# Single substitutions in a nanobody designed against Spo0A

The target is the C-terminal region of the clostridial sporulation initiation factor Spo0A: MTKQEKAEGEHMRKVYRLIRQLGMTSKYKGYYYVAEAVMMSMELQDYPIKITKDIYPHLAKKFKSTPVNIEHDIRTVINVCWTANKETMDRIAGYPLRYRPTNSEFVDMLAYYLVQTEYEEEEEQNPLMGNPQFKACQNLSGGL

The starting binder is a nanobody, numbered sequentially along its chain: EVQLVESGGGLVQAGGSLRLSCVASGIGSSLGLMAWYRQPPGNERDWVATIRNGKPYYADSVKGRFTVSRDNAKNTLYLQMNSLEPEDTATYYCWDIVKEIWGQGTLVTVSS

Predicted starting complex, target first:
């Protein structure tokens, strides 16, 4: 298993752990769509991600659906999370959400939260990565 | 061990300005997803501002008067407070959302 494949496996585990904390379960098709969308957003350097242009076509192809159905299924699971775990959504967003987030906002906030979590874990395992100059450069790129 | 240290608090007359700083220190000390909170005397901590991926968010009570920013090279979070009112009197805390770490706080007193 390559170093990149191991890292992607760790990312996917963290993504599913987070969306389960939000109250998503595998009974919703959107559970899988959100996980993949967040993974794609974490891997892209262009942040914030444009979900309708960059993600929906990929998900529609992968899951043998349509962009419209992908959008609807993601919105459904966001509504579930909003109803069941708004407090957790606010914590991940970092501020009290006034309105239910859009699909794009939701994927964006999860991806950003997880990127920050992973970066902190890498610092603990490799203290040299804690250099403020290194982190300052990465922050502007919207990704790792 | 990561620590957050706020500074820049003090006594200021209404209408004045202050700039608060929050510096992260220690091994593994990069600023993550950061917020400012404040605790008015005898009250609970209230959310003030968050900076998320370069975009700021504000509580309604401070919108247009306060500006949150960060300097990643200095590992420092800032809160520029303008047009201060007596109701802004509080201990201000920075909060690292991912690490779940509070700073020690810096007292801001706004006199009328």
């Amino acid at each position: 298993m390559t170093k990149q494949e191991k890292a992607e496996g760790e990312h996917m585990r963290k993504v599913y752990r987070l969306i389960r904390q939000l109250g998503m379960t595998s009974k919703y098709k959107g559970y899988y769509y959100v996980a993949e969308a967040v993974m794609m957003s974490m891997e892209l350097q262009d942040y914030p991600i444009k979900i309708t242009k960059d993600i929906y076509p990929h998900l529609a192809k992968k899951f043998k659906s349509t962009p419209v159905n992908i959008e609807h299924d993601i919105r459904t699971v966001i509504n579930v999370c909003w109803t069941a775990n708004k407090e957790t959504m606010d914590r991940i967003a970092g501020y009290p959400l006034r309105y239910r987030p859009t699909n794009s906002e939701f994927v964006d906030m999860l991806a950003y939260y997880l990127v920050q979590t992973e970066y902190e874990e890498e610092e603990e395992q490799n203290p040299l990565m804690g250099n403020p100059q290194f982190k300052a450069c990465q922050n502007l790129s919207g990704g790792l | 061990e990561v620590q957050l240290v706020e500074s820049g608090g003090g006594l200021v007359q209404a209408g004045g300005s202050l700039r608060l700083s929050c510096v992260a220190s220690g091994i593994g000390s990069s600023l993550g997803l950061m917020a400012w909170y404040r605790q008015p005397p005898g009250n609970e901590r209230d959310w003030v501002a968050t900076i998320r991926n370069g975009k700021p968010y504000y509580a309604d009570s401070v919108k247009g008067r306060f500006t949150v920013s960060r300097d990643n090279a200095k590992n420092t979070l800032y809160l520029q407070m303008n047009s201060l009112e007596p109701e802004d009197t509080a201990t201000y805390y920075c909060w690292d959302i991912v690490k779940e770490i509070w700073g020690q706080g810096t007292l801001v007193t706004v006199s009328s």

All structures and effects described here are computational predictions, and none has been checked by experiment.

(1) L to F at position 33, in CDR1, is predicted to boost binding. The binder's L33 rests against target Y112, whereas F33 also reaches A93, G94 and Y113, suggesting that the larger ring better fills the space between helix and loop. The pose shifts as well. Binder K99 and E100 gain salt bridges to target E124 and R91, and the G32 backbone gains a hydrogen bond to Y112, while binder S30 loses its bond to E123 and T50 its contact with Y95. This mutant becomes the working design.

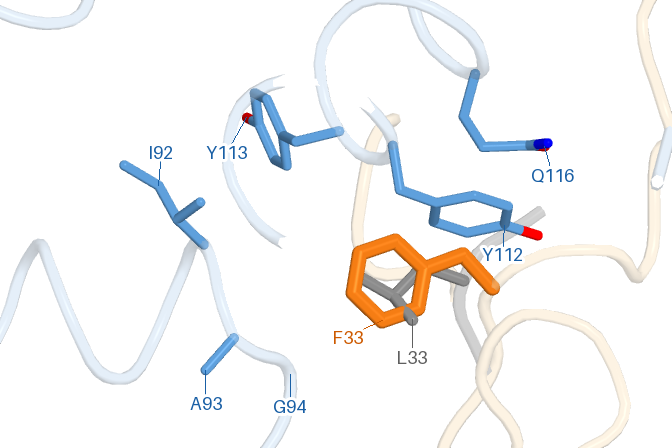
L to F at position 33 near target A93, G94, Y112 and Y113, with the old side chain gray, the new one orange and target residues blue. Dashes in these pictures mark polar contacts in a single prediction; some don't hold up in repeat predictions, and the text doesn't count them.

(2) With D to K at position 96, in CDR3, the nanobody is predicted to bind more tightly. Binder D96 places a negative charge near target E120, and K96 replaces that pairing with a salt bridge. Turning repulsion into attraction probably explains the gain, although the pose moves again and binder G32 loses its backbone hydrogen bond to Y112. K96 joins F33 in the working design.

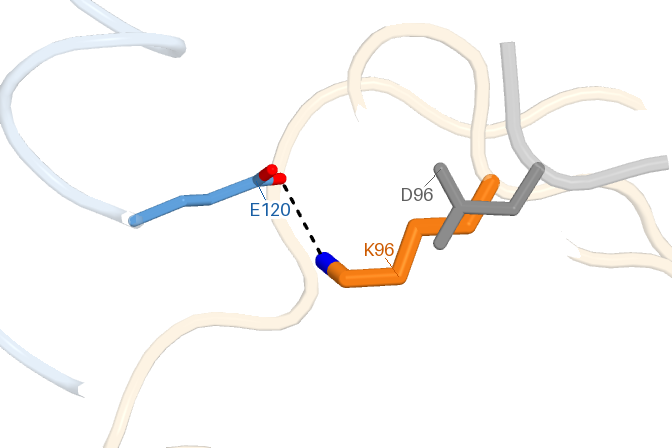
D to K at position 96, with target E120.

(3) S to N at position 30, in CDR1, leaves predicted binding essentially unchanged. Both small polar side chains lie against target Y119, and the amide finds no new partner. The working design keeps S30.

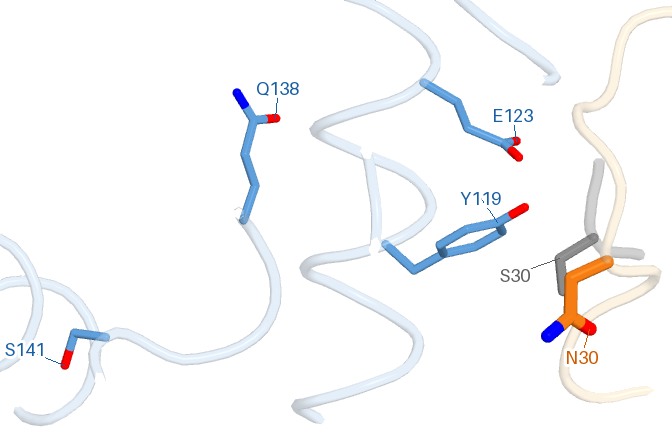
S to N at position 30, with target Y119 and E123.

(4) G to L at position 54, in CDR2, has no appreciable effect on predicted binding. The glycine only grazes target G143, and the leucine makes no lasting contact, so its hydrophobic surface appears to go unused. The substitution is dropped.

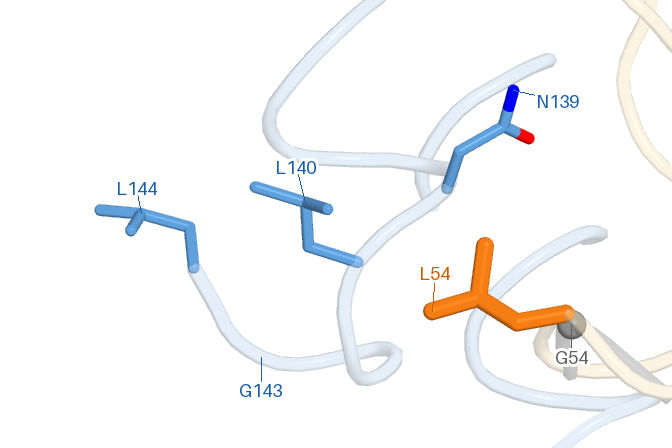
G to L at position 54, with target L140, G143 and L144.

(5) The mutant with Y to H at position 57, in CDR2, is predicted to bind about as well as the working design. Either ring sits against target loop residue Y95, which suggests that this contact does not need tyrosine's size or hydroxyl. Y57 stays.

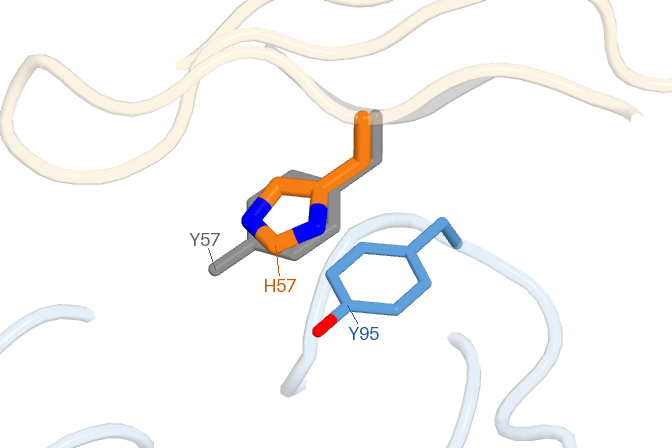
Y to H at position 57, with target Y95.

(6) S to Y at position 29, in CDR1, is predicted to be neutral for binding. The serine brushes target E123, G130 and P132. The tyrosine settles against G130 and N131, and binder I27 picks up a contact with E124. These additions may be too peripheral to matter, and S29 is retained.

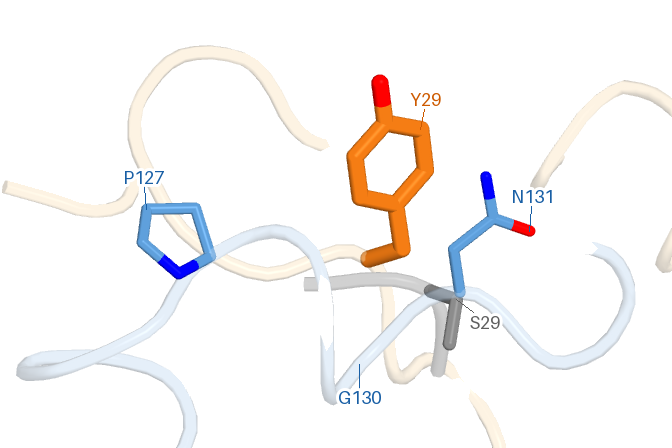
S to Y at position 29, with the old binder overlaid on the new pose near target P127, G130 and N131.

(7) S to T at position 30 makes little difference to predicted binding. Threonine keeps the contact with target Y119, touches K135 and hydrogen bonds to E123 through both backbone and side chain. The contacts do not explain the lack of gain, though serine also reaches E123 in some models. S30 again remains.

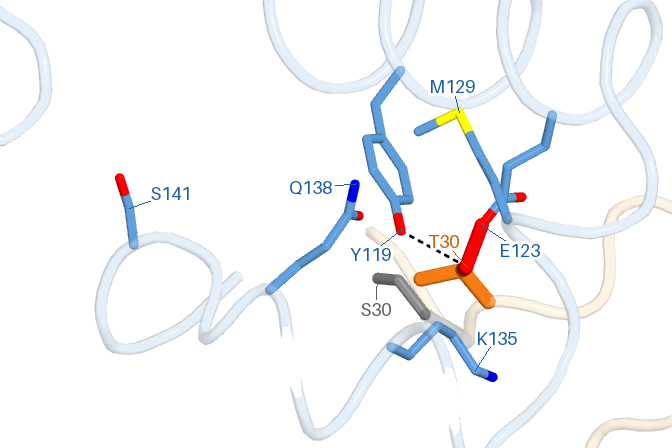
S to T at position 30, with target Y119, E123 and K135.

(8) I to T at position 97, in CDR3, is predicted to destabilize the complex severely. Binder I97 lies against target G94, where the absence of a side chain allows a close approach to the backbone. The mutant cannot be placed reliably on the target, so its contacts are unknown. A smaller, more polar residue plausibly fails to cover this surface. The working design keeps I97.

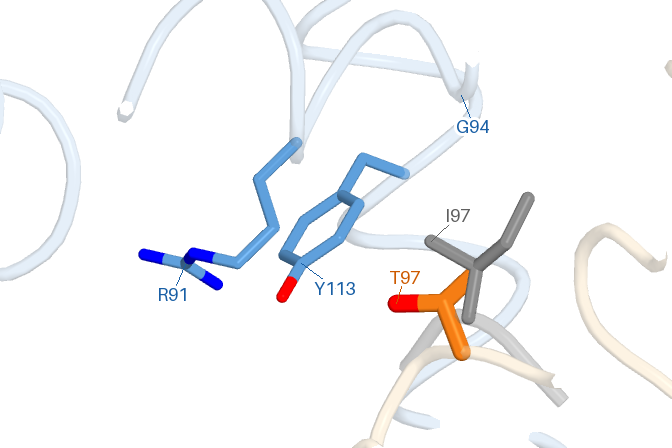
I to T at position 97, with target R91, G94 and Y113.

(9) K to H at position 99, in CDR3, is predicted to diminish binding. Binder K99 runs alongside target E120 and E124 and forms a salt bridge with the latter. Histidine hydrogen bonds to both glutamates and still touches E120, but the salt bridge disappears. A shorter, mostly neutral side chain seems a poorer match for this acidic helix face, and K99 is kept.

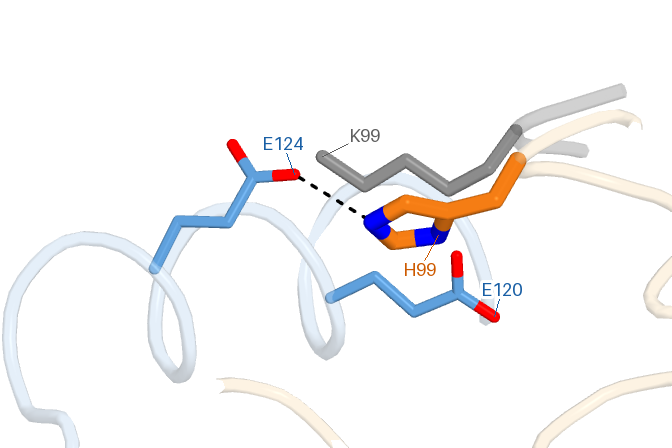
K to H at position 99, with target E120 and E124.

(10) V to I at position 98, in CDR3, is predicted to stabilize the complex. Binder V98 contacts target Y113, T117 and E120. Isoleucine preserves these contacts and extends to Q116, which binder F33 no longer touches. The extra methylene probably gives a closer fit against the helix while retaining valine's branched shape. I98 enters the working design.

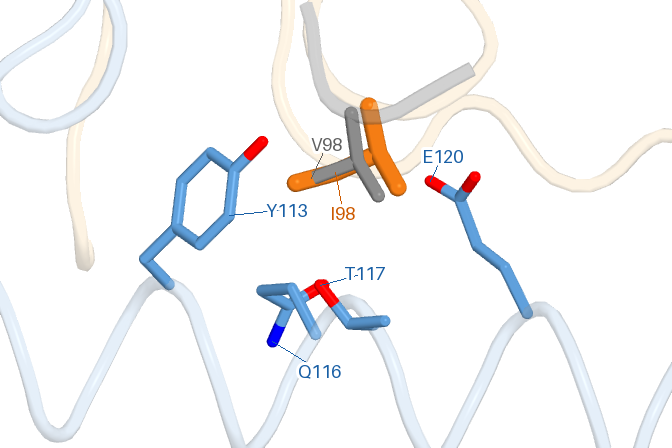
V to I at position 98, with target Y113, Q116, T117 and E120.

(11) With F to L at position 33, a return to the starting residue, the nanobody is predicted to bind more weakly. Leucine still meets target Y112 and Y113 but does not reach G94, and binder S30 loses a hydrogen bond to E123. Phenylalanine is thus preferred with K96 and I98 present too, probably because it spans the helix and the loop. F33 stays.

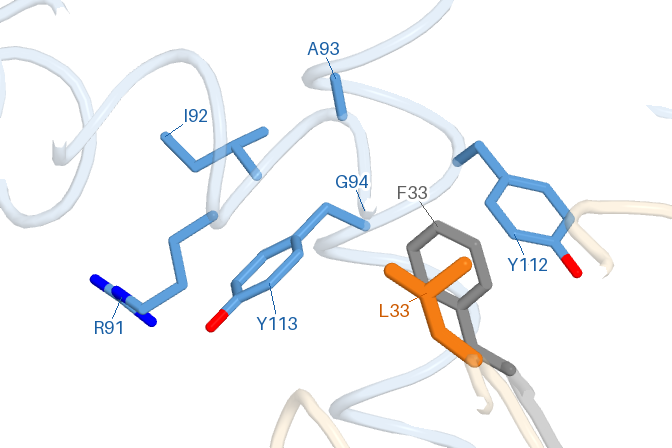
F to L at position 33, with target G94, Y112 and Y113.

(12) K to T at position 96 is predicted to diminish binding sharply. Threonine cannot form lysine's salt bridge with target E120, and the modelling yields no dependable binding mode. Loss of charge is unlikely to be the whole explanation, since earlier designs dock even with aspartate here. The branched threonine may also disturb the shape of CDR3. K96 is retained.

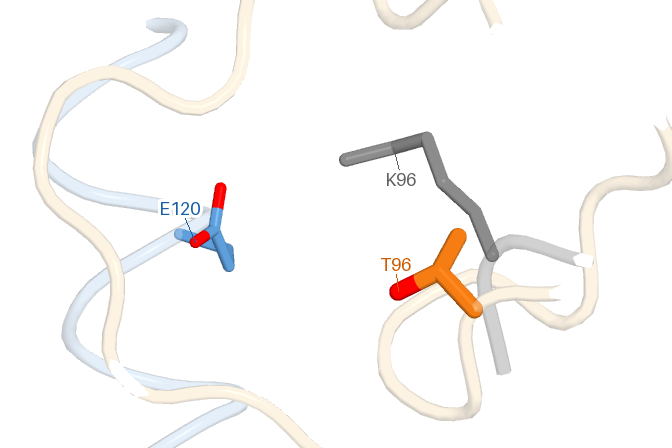
K to T at position 96, with target E120.

(13) I to Y at position 27, in CDR1, is predicted neither to stabilize nor to destabilize the complex appreciably. Both residues lean on target P127, which seems to accept an aliphatic or an aromatic partner equally well. The working design keeps I27.

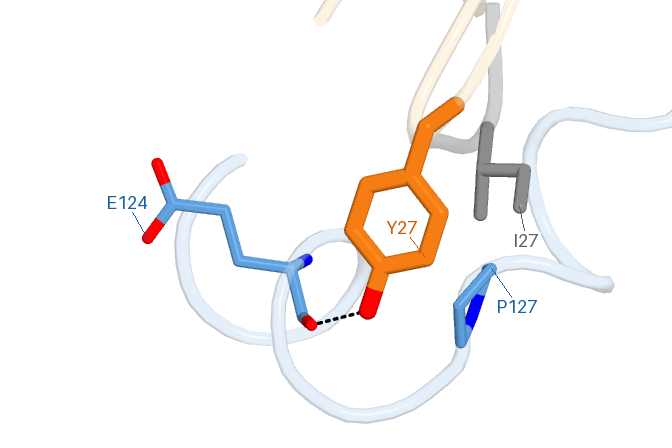
I to Y at position 27, with target E124 and P127.

(14) G to Y at position 32, in CDR1, leaves predicted affinity about level. The glycine makes only glancing contact with target Q116 and E120, whereas the tyrosine rests against Y119. Neighboring binder F33 meanwhile trades its contact with Y113 for one with Q116, which may offset any benefit. The substitution is not carried forward.

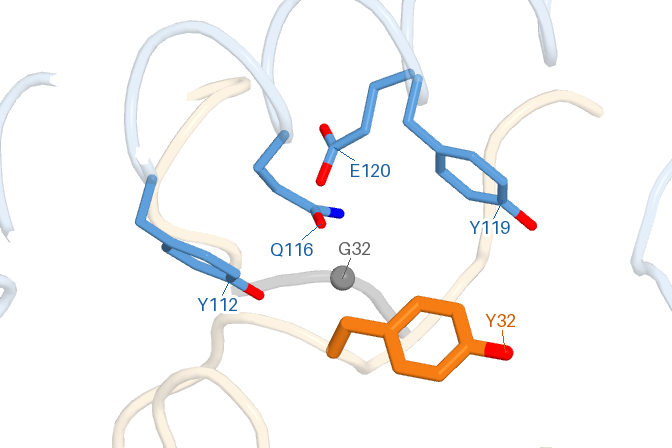
G to Y at position 32, with target Q116, Y119 and E120.

(15) For G to N at position 28, in CDR1, predicted binding is much the same. The glycine skims target E123, while asparagine contacts E123 and E124 and hydrogen bonds to the E124 backbone. A polar contact at the edge of an interface may gain little over the water it displaces. G28 remains.

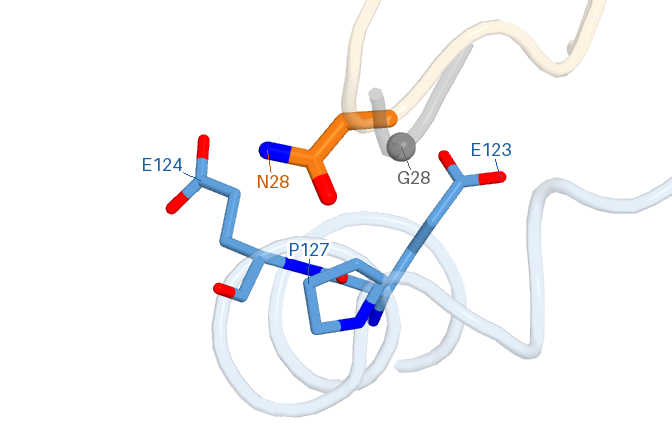
G to N at position 28, with target E123 and E124.

(16) T to D at position 50, in CDR2, is predicted to destabilize the complex greatly. Binder T50 sits against target G94 and hydrogen bonds to its backbone, whereas the mutant's placement is too uncertain to assign contacts. Aspartate lacks threonine's hydroxyl and methyl groups, and it would probably force an unpaired charge against the loop. T50 is kept.

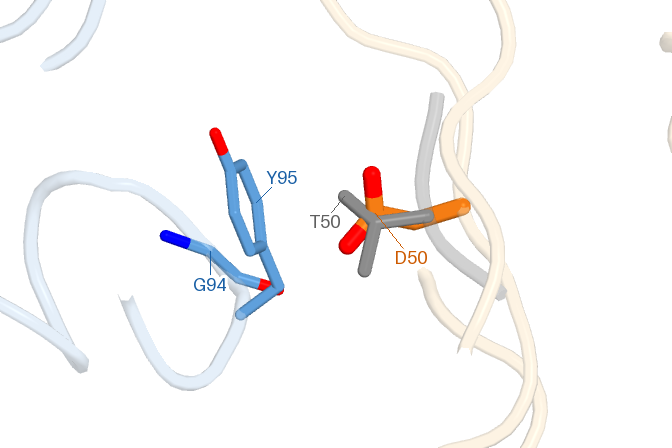
T to D at position 50, with the mutant overlaid on the earlier design's pose near target G94 and Y95.

The best design overall combines L to F at position 33, D to K at position 96 and V to I at position 98. Its interface is modelled with confidence, and it is predicted to bind far more tightly than the starting nanobody.

Its sequence is: EVQLVESGGGLVQAGGSLRLSCVASGIGSSLGFMAWYRQPPGNERDWVATIRNGKPYYADSVKGRFTVSRDNAKNTLYLQMNSLEPEDTATYYCWKIIKEIWGQGTLVTVSS

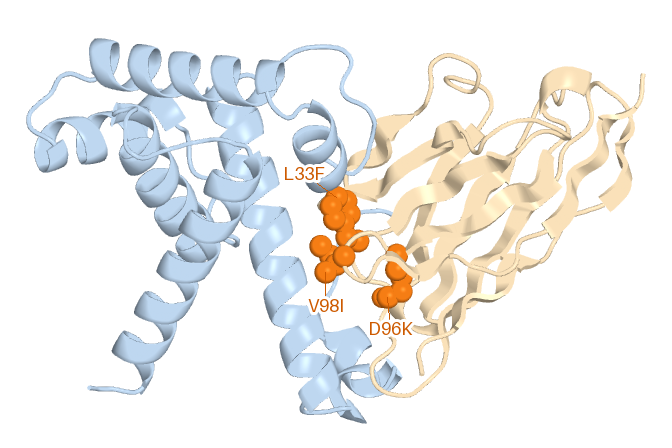
The whole final complex, with the target pale blue, the binder pale orange and the side chains that differ from the start shown as orange spheres.

For this target, the predictions favor a close, largely hydrophobic fit over the G94 loop and the helix bearing Y112 and Y113. The binder supplies this with an aromatic ring at position 33 and isoleucines at 97 and 98, beside an uncharged hydrogen-bonding threonine at 50. The acidic patch of target E120 and E124 is best met by long, positive side chains, here binder K96 and K99. Other binder contacts persist from start to finish but are not tested by substitution: W47 with target Y95 and P96, R52 with A93 and Y112, N53 with Y112, and D60 with R98.

The predictions most strongly disfavor aspartate at binder position 50 and threonine at 96 or 97. They also argue against a negative charge facing target E120, histidine at binder position 99 and leucine at 33. Binder positions 27 to 30, 32, 54 and 57 tolerate the substitutions tried, but added contacts there bring no predicted gain in binding.